# Designing a minibinder for a YhcG N-terminal domain-containing protein

The target is a bacterial YhcG N-terminal domain-containing protein, or possibly one domain of it. Its binding site is mostly helical, combining nonpolar side chains with several positively charged ones.

Target sequence: MAKRTTPAENTVYNNIRTVLVTARQKVYSAVNSAMVEAYWEIGRQIMEAQENQRAEYGTGLIKYLSERLTKEFGKGFTVTNLKYMRQFYSVFPIGHTLCDQLSWSHYRLLIRIENEPRREFYLKECVECNWSVRQLERQITSFFYERLLATRQEGKESVKHQKSSHRKEADGRK

Starting binder, 66 residues: MEITYEQIKSLLLDPAFLKGITREELEDFVIALKLNNPDSRKALEEVAETQPNPEVREIVREVLAG

Predicted starting complex, target first:
């Protein structure tokens, strides 16, 4: 008779398989983290160059960089993407506070949110809930933050109207 | 960080990985691979020819051409 596998052998196999799958995900995450840091630094370099030579650089610096970087390094350095990198630094000027859980695709969505309280809400929720880029985009486009604020305001207005009709406050606290 | 030819192939040929990311995420990742590791070009060229999904092949080819 052929030897049958045991439950203990299957468990070891599954544990090893998980280790290998996890190692593949670590490669993806490490690449993403390195590029986020690089794009932040590129944005810093552009911003500081334009501040040091404001009148001379104007709109020409980013176009010049786009043409040269595209020729040397290829795809990924359009005028639009370089503007996003500059904006990324502007929005998050302290690089060591960047979350390594988030990819460039996450940050591209977040930096497009002009209202700082709104942007901070989605950043915090995305990190805490471990949202994918698809989930983050869905929450932004469905106006989750705004709906939450509107619901809280409607609740406050309802309580305000009811409180003007005299209610006992002696009930228990919790 | 050291990314091997086999690690790149393993990841880019994994249907479960590809299903979990957007087209834009895949494109950004392939761009990053090309920038970070000169040997990654060999792996990307193989993926561009052998990947079953034509959308994935096209993305990789566009990045290699640029």
């Amino acid at each position: 008779m052929a030897k049958r596998t045991t439950p203990a052998e299957n468990t070891v196999y599954n544990n090893i398989r998980t280790v290998l799958v996890t190692a593949r995900q670590k490669v993806y995450s490490a690449v993403n983290s390195a590029m986020v840091e690089a794009y932040w630094e590129i944005g810093r370099q552009i911003m500081e160059a334009q501040e040091n030579q404001r009148a001379e650089y104007g709109t020409g610096l980013i176009k010049y960089l786009s043409e040269r970087l595209t020729k040397e390094f290829g795809k990924g350095f359009t005028v639009t993407n370089l503007k996003y990198m500059r904006q990324f630094y502007s929005v998050f000027p302290i690089g060591h506070t960047l979350c390594d859980q988030l990819s460039w695709s996450h940050y591209r969505l977040l930096i497009r949110i002009e209202n700082e309280p709104r942007r901070e809400f989605y950043l915090k929720e995305c990190v805490e809930c471990n949202w994918s880029v698809r989930q983050l985009e869905r929450q932004i486009t469905s106006f989750f933050y705004e709906r939450l604020l509107a619901t809280r305001q409607e609740g406050k207005e309802s309580v305000k109207h009811q409180k003007s009709s005299h209610r006992k406050e002696a009930d228990g606290r919790k | 960080m050291e990314i091997t030819y086999e690690q790149i192939k393993s990841l880019l040929l994994d249907p479960a990985f590809l299903k979990g990311i957007t087209r834009e995420e895949l494109e950004d990742f392939v761009i990053a691979l090309k920038l970070n590791n000169p040997d990654s070009r060999k792996a990307l060229e193989e993926v561009a020819e052998t990947q079953p999904n034509p959308e994935v092949r096209e993305i990789v080819r566009e990045v290699l051409a640029g």

On the target, one helical stretch presents R24, V27, Y28, V31 and M35. The site also includes the loop around K75, along with S105, R108, V133 and R134. All structures and outcomes here are computed, and none is measured. Each candidate makes substitutions in the running best, which at first is the starting binder.

1. What do D14N, T22I and F29Y do together? They are expected to hurt, so the starting binder stays. Originally, D14 forms a salt bridge with the target's R24, T22 touches its R134, and F29 lies against its Y28 and V31. The candidate cannot be placed reliably, so contacts cannot show which substitution is responsible.

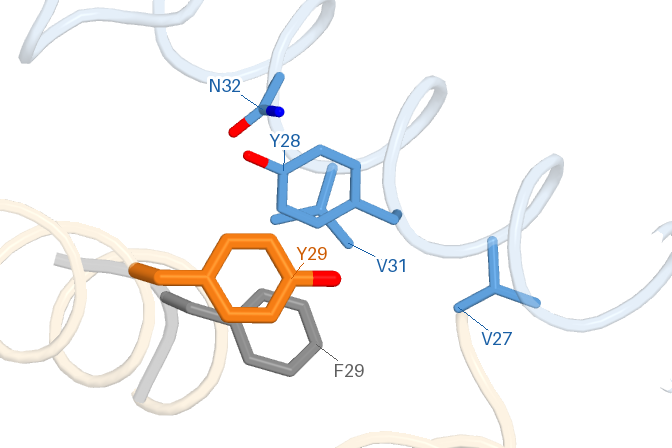
F29Y is shown near target V27, Y28, V31 and N32, with the old side chain gray, the new one orange and target residues blue. These views use one predicted model apiece and draw its polar contacts as dashes; the text goes by what most predictions agree on, which may be fewer bonds.

2. How do I3V and N36L fare? The pair is predicted to be advantageous and enters the running best. The smaller V3 keeps target V27 but loses V31. In binder helix 3, N36 only grazes target M35, whereas L36 meets V31, A34 and M35. Leucine plausibly suits this nonpolar patch better than an amide, though it is not tested alone.

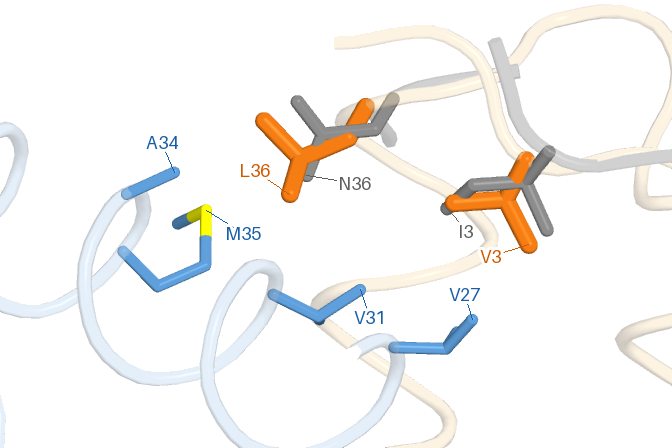
N36L and I3V appear with target V27, V31, A34 and M35.

3. What follows from S10G, F17I and E24D? The predicted effect is neutral, and the running best stands. I17 reaches target R24 and Q25 as well as Y28. However, G10 gives up serine's hydrogen bond to target R24, and the shorter D24 loses a salt bridge to target R108. Gains and losses may cancel.

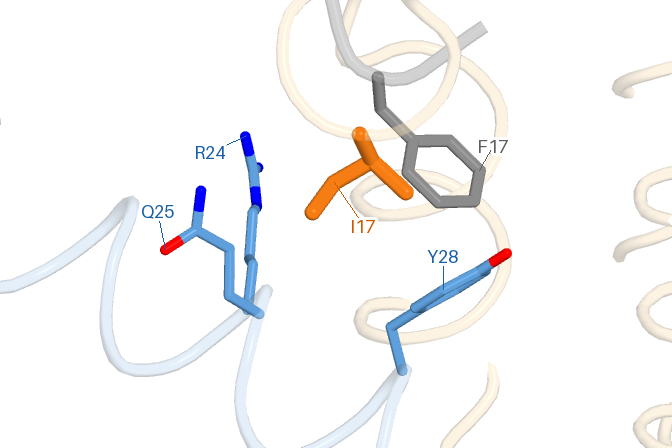
F17I is drawn beside target R24, Q25 and Y28.

4. What about F17I with I21L and G66S? These are predicted to be tolerated, with no clear gain, and are not kept. I17 again spans target R24, Q25 and Y28, L21 retains the contact with target Y28, and terminal S66 settles against target G74. Binder Q7 meanwhile leaves target V27.

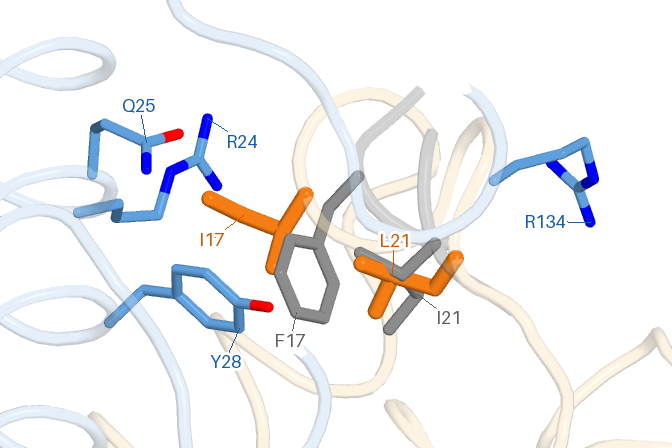
F17I and I21L appear with target R24, Q25, Y28 and R134.

5. How do E27H and I31V affect binder helix 3? They are predicted to be severely damaging and are discarded. Histidine loses the salt bridge from E27 to target K75, while valine, one carbon smaller than isoleucine, no longer rests on target K75 and G76. Together they probably loosen the hold on this loop.

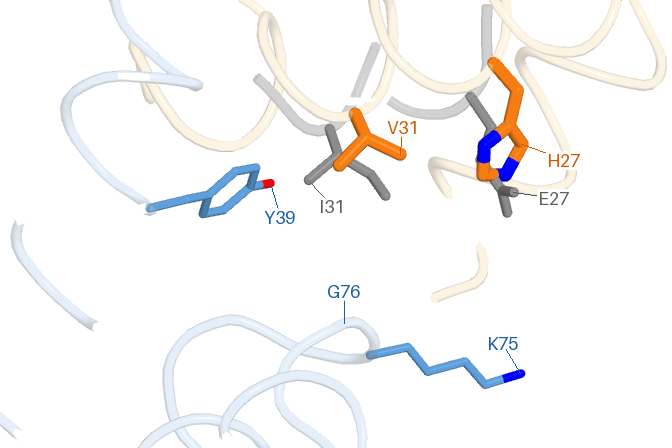
I31V and E27H are shown with target Y39, K75 and G76.

6. What comes of M1L, I21L and N53D? The predicted effect is positive, and all three carry forward. L1 covers target A30 and V31 as methionine does. L21 stays on target Y28 and regains a backbone hydrogen bond to target R134, also seen in the starting binder. D53 makes no lasting target contact. These small differences do not clearly explain the gain.

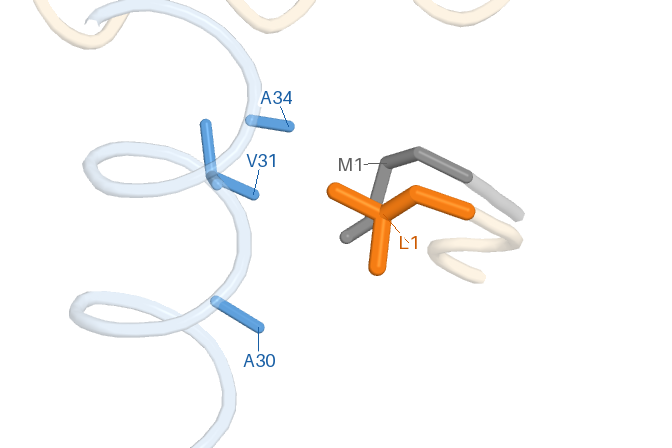
M1L is drawn with target A30, V31 and A34.

7. How does a candidate with L1F, E25L and V63S compare? It is expected to hurt binding badly and is dropped. In the running best, L1 lies on target A30 and V31, E25 meets target V133, and V63 brushes target K75. No dependable arrangement emerges for the new complex, leaving the cause open.

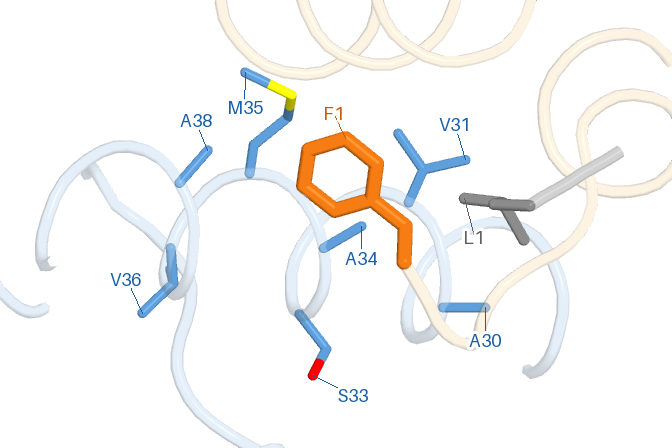
L1F is laid onto the earlier design's pose, near target A30, V31, A34 and M35.

8. What happens with E24F and L36E? The predicted effect is strongly negative, so neither is kept. F24 cannot reproduce glutamate's salt bridge to target R108, and E36 loses leucine's contacts with target V31, A34 and M35. Both look like mismatches: one removes a charge beside an arginine, and the other adds one beside a nonpolar patch.

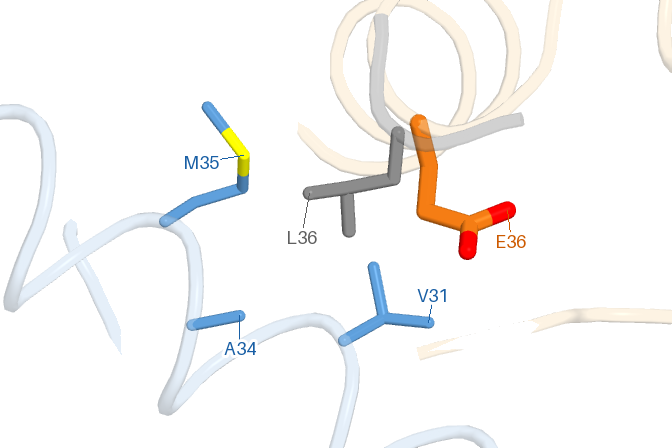
L36E appears beside target V31, A34 and M35.

9. Where do L21T and I31V lead? They are expected to hurt greatly, and the running best stays. T21 hardly reaches target Y28 and lacks the backbone bond to target R134. Binder V31 only skims target K75, where isoleucine makes firm contact. Both side chains may be too short, although their effects are not separated.

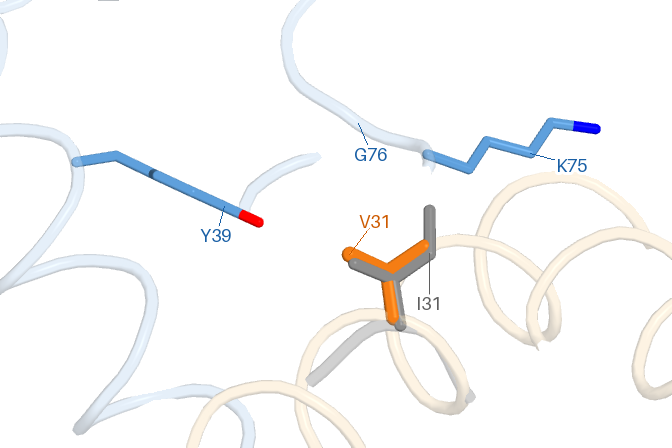
I31V is shown with target Y39, K75 and G76.

10. Do K19A and G66S change anything? They are expected to help and join the running best. Binder position 19 only brushes target R134 either way, though removing lysine might ease charge repulsion. S66, like glycine, bonds to the backbone of target K75, and adds packing against G74 and K75. Since G66S also appears in neutral candidate 4, it cannot simply take the credit.

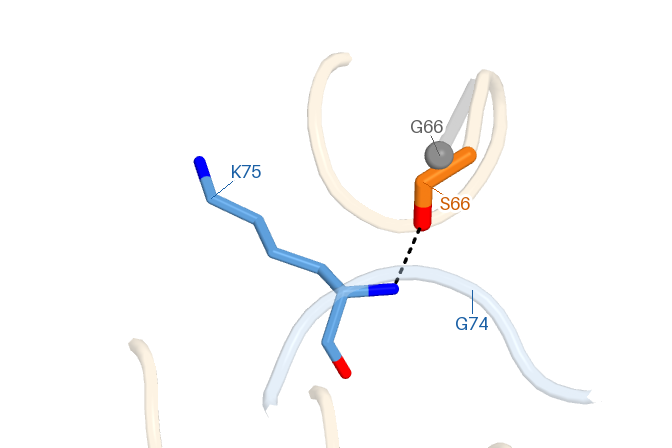
G66S is drawn beside target G74 and K75.

11. What is the effect of L1I, L21Y and A32L? The set is predicted to be highly damaging and is rejected. Beforehand, L1 contacts target A30 and V31, L21 target Y28, and A32 target M35. Extra bulk at binder positions 21 or 32 might crowd the interface, but there is no reliable model of the complex to check.

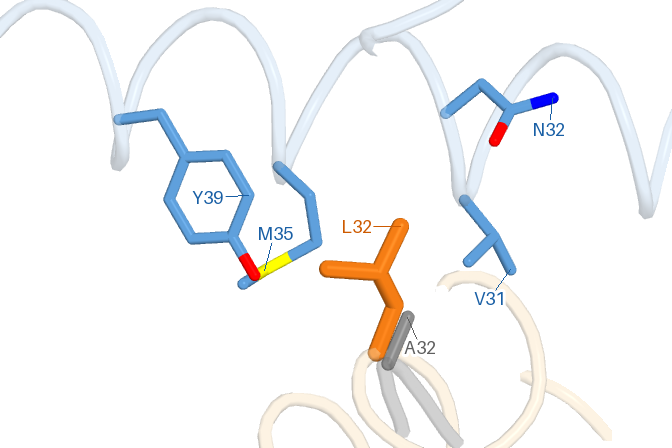
A32L appears with target V31, N32, M35 and Y39.

12. How do S10G, L11V and N37T turn out? They are predicted to be advantageous, giving a new running best. G10 hydrogen-bonds to target R24 through its backbone, V11 keeps target R24 and V27, and T37 has no steady partner on the target. Binder D14, F17 and L33 gain packing while L36 loses target V31, so the smaller residues may let the surfaces settle differently.

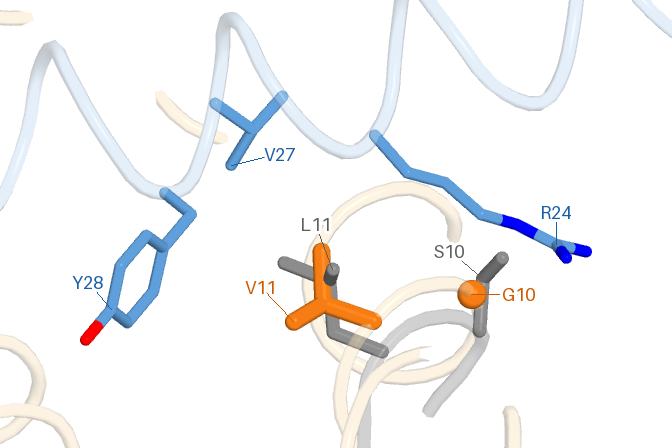
L11V and S10G are shown with target R24, V27 and Y28.

13. What do E27D and S66Q bring? Their predicted effect is sharply negative, and they are left behind. D27 still forms the salt bridge to target K75, and Q66 still touches target G74 and K75, though its hydrogen bond moves from the backbone of K75 to that of target T70. The contacts do not explain so large a loss.

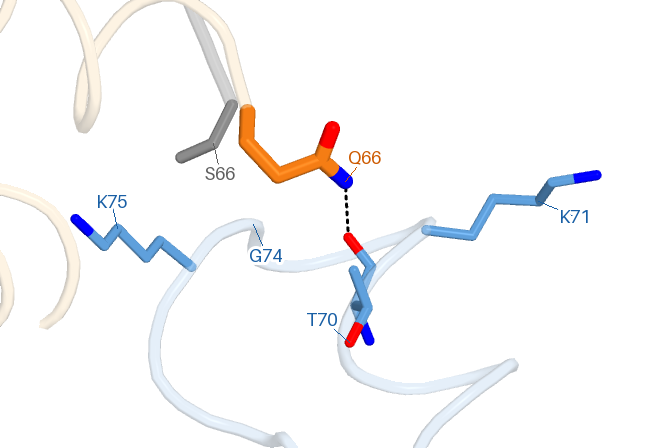
S66Q is drawn with target T70, K71, G74 and K75.

14. What if F17I is paired with E24D alone? The pair is predicted to be tolerated, leaving the running best unchanged. I17 keeps target Y28 and trades Q25 for R24. Here either acid at binder position 24 only grazes target S105 and R108, so shortening it may cost little.

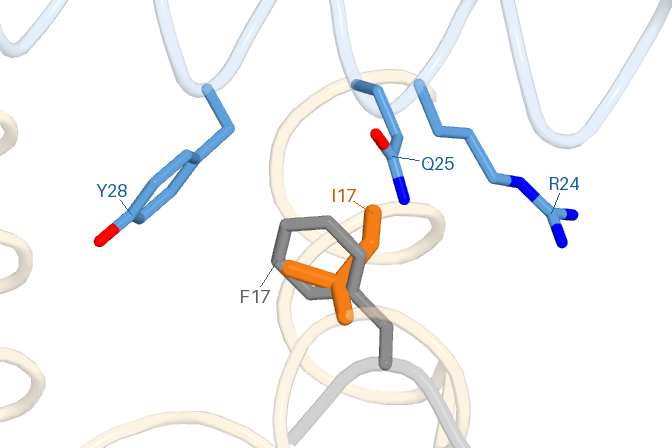
F17I appears beside target R24, Q25 and Y28.

15. How do A16E, F17I and L26I perform? They are expected to help and are adopted. Where alanine has no steady contact, E16 in binder helix 2 forms a salt bridge with target R17 and touches target V21. I17 adds target R24, while I26 stays off the interface. Because earlier F17I candidates are neutral, the new charge pair is a likely, though unisolated, contributor.

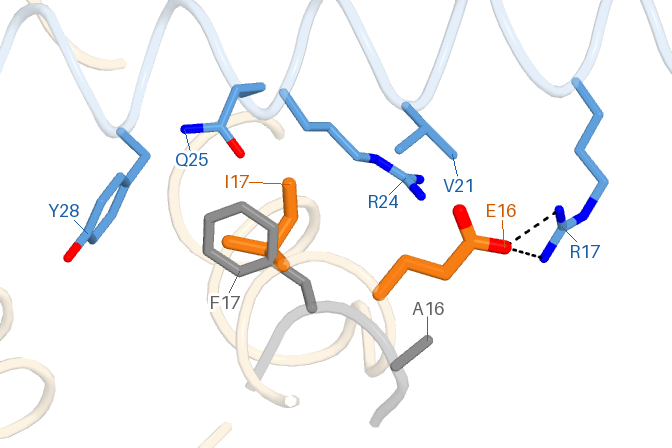
F17I and A16E are shown with target R17, V21, R24, Q25 and Y28.

16. What results from V11I and L21D? The predicted effect is negative, so the running best holds. I11 meets the same target residues as valine: R24, V27 and Y28. D21 replaces leucine's packing on target Y28 with a hydrogen bond, and its backbone bonds to target R134. These bonds may not repay the lost nonpolar contact.

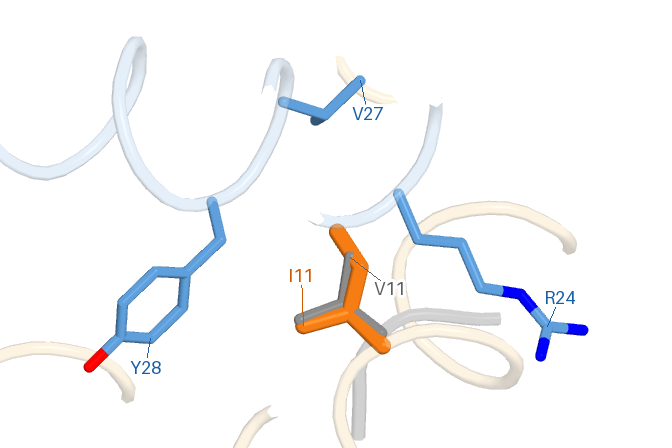
V11I is drawn with target R24, V27 and Y28.

17. How does the binder respond to I17Q, E27W and V63D? The trio is predicted to be very damaging and is set aside. Q17 keeps target R24 but exchanges packing on Q25 and Y28 for a backbone hydrogen bond to Y28. W27 touches target K75 without a salt bridge, and D63 grazes target F73. The binder also shifts, taking L1 off target A30 and V31, so blame is hard to assign.

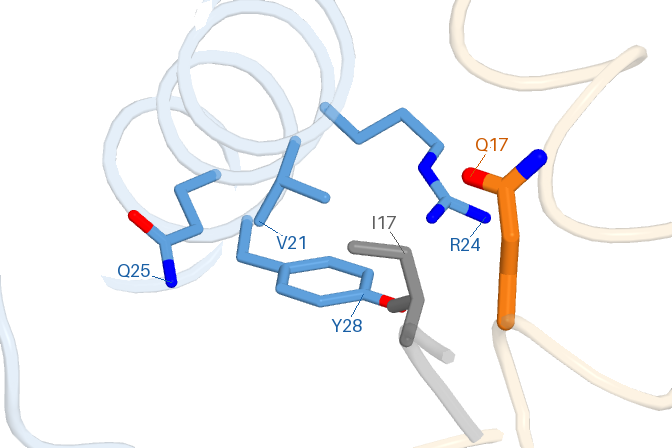
I17Q appears with target V21, R24, Q25 and Y28.

18. What about F29S and E62A? They are expected to hurt severely and are not retained. Serine gives up the phenyl ring's packing on target Y28 and V31, probably leaving a gap. Alanine removes the salt bridge from binder helix 5 to target K75. Either loss could matter.

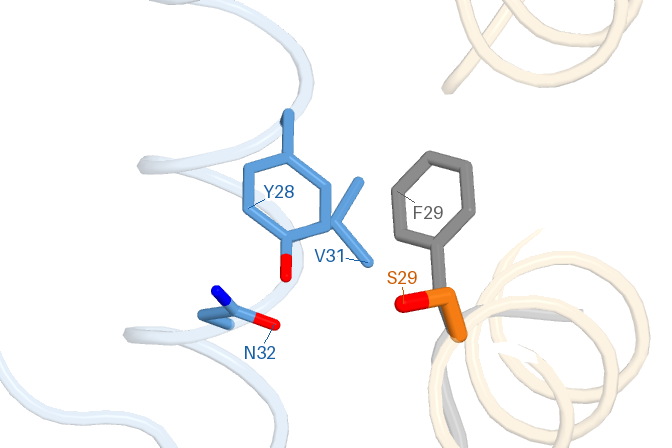
F29S is shown beside target Y28, V31 and N32.

19. What do V11D, E25Q and F29L produce? The predicted effect is strongly negative, and the running best remains. Before substitution, V11 rests on target R24, V27 and Y28, E25 on target V133, and F29 on target Y28 and V31. Burying a charge or losing the ring could be costly, but the candidate's placement is too uncertain to tell.

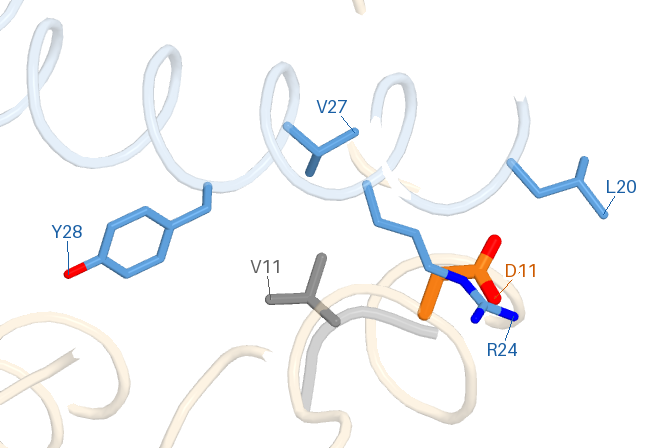
V11D is laid onto the earlier design's pose, near target L20, R24, V27 and Y28.

The overall best is candidate 15, predicted to be far better than the starting binder, with a confidently modelled interface. It carries M1L, I3V, S10G, L11V, A16E, F17I, K19A, I21L, L26I, N36L, N37T, N53D and G66S.

Final binder sequence: LEVTYEQIKGVLLDPEILAGLTREEIEDFVIALKLLTPDSRKALEEVAETQPDPEVREIVREVLAS

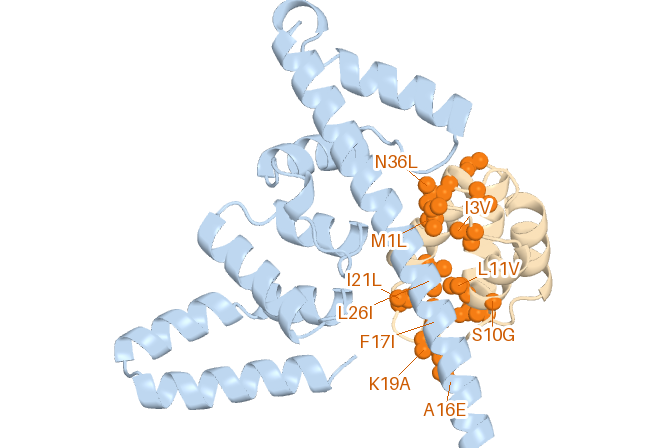
The whole final complex shows the target in pale blue, the binder in pale orange and side chains that differ from the start as orange spheres.

The predictions favor a nonpolar binder face over the target's V27, Y28, V31 and M35. It uses aliphatic side chains at binder positions 1, 11, 21, 33, 35 and 36, isoleucine or phenylalanine at 17, phenylalanine at 29 and alanine at 32. Around it, they favor binder acids facing the target's positive charges: D14 with R24, E16 with R17, E24 and D28 with R108, and E27 and E62 with K75. Binder I31 and S66 also lie against the target's K75 loop.

Because substitutions come in groups, warnings about single positions are inferences. The predictions disfavor candidates that put acids at binder positions 11, 21 or 36, shorten I31, or replace F29 or E27, even when aspartate preserves the latter's charge.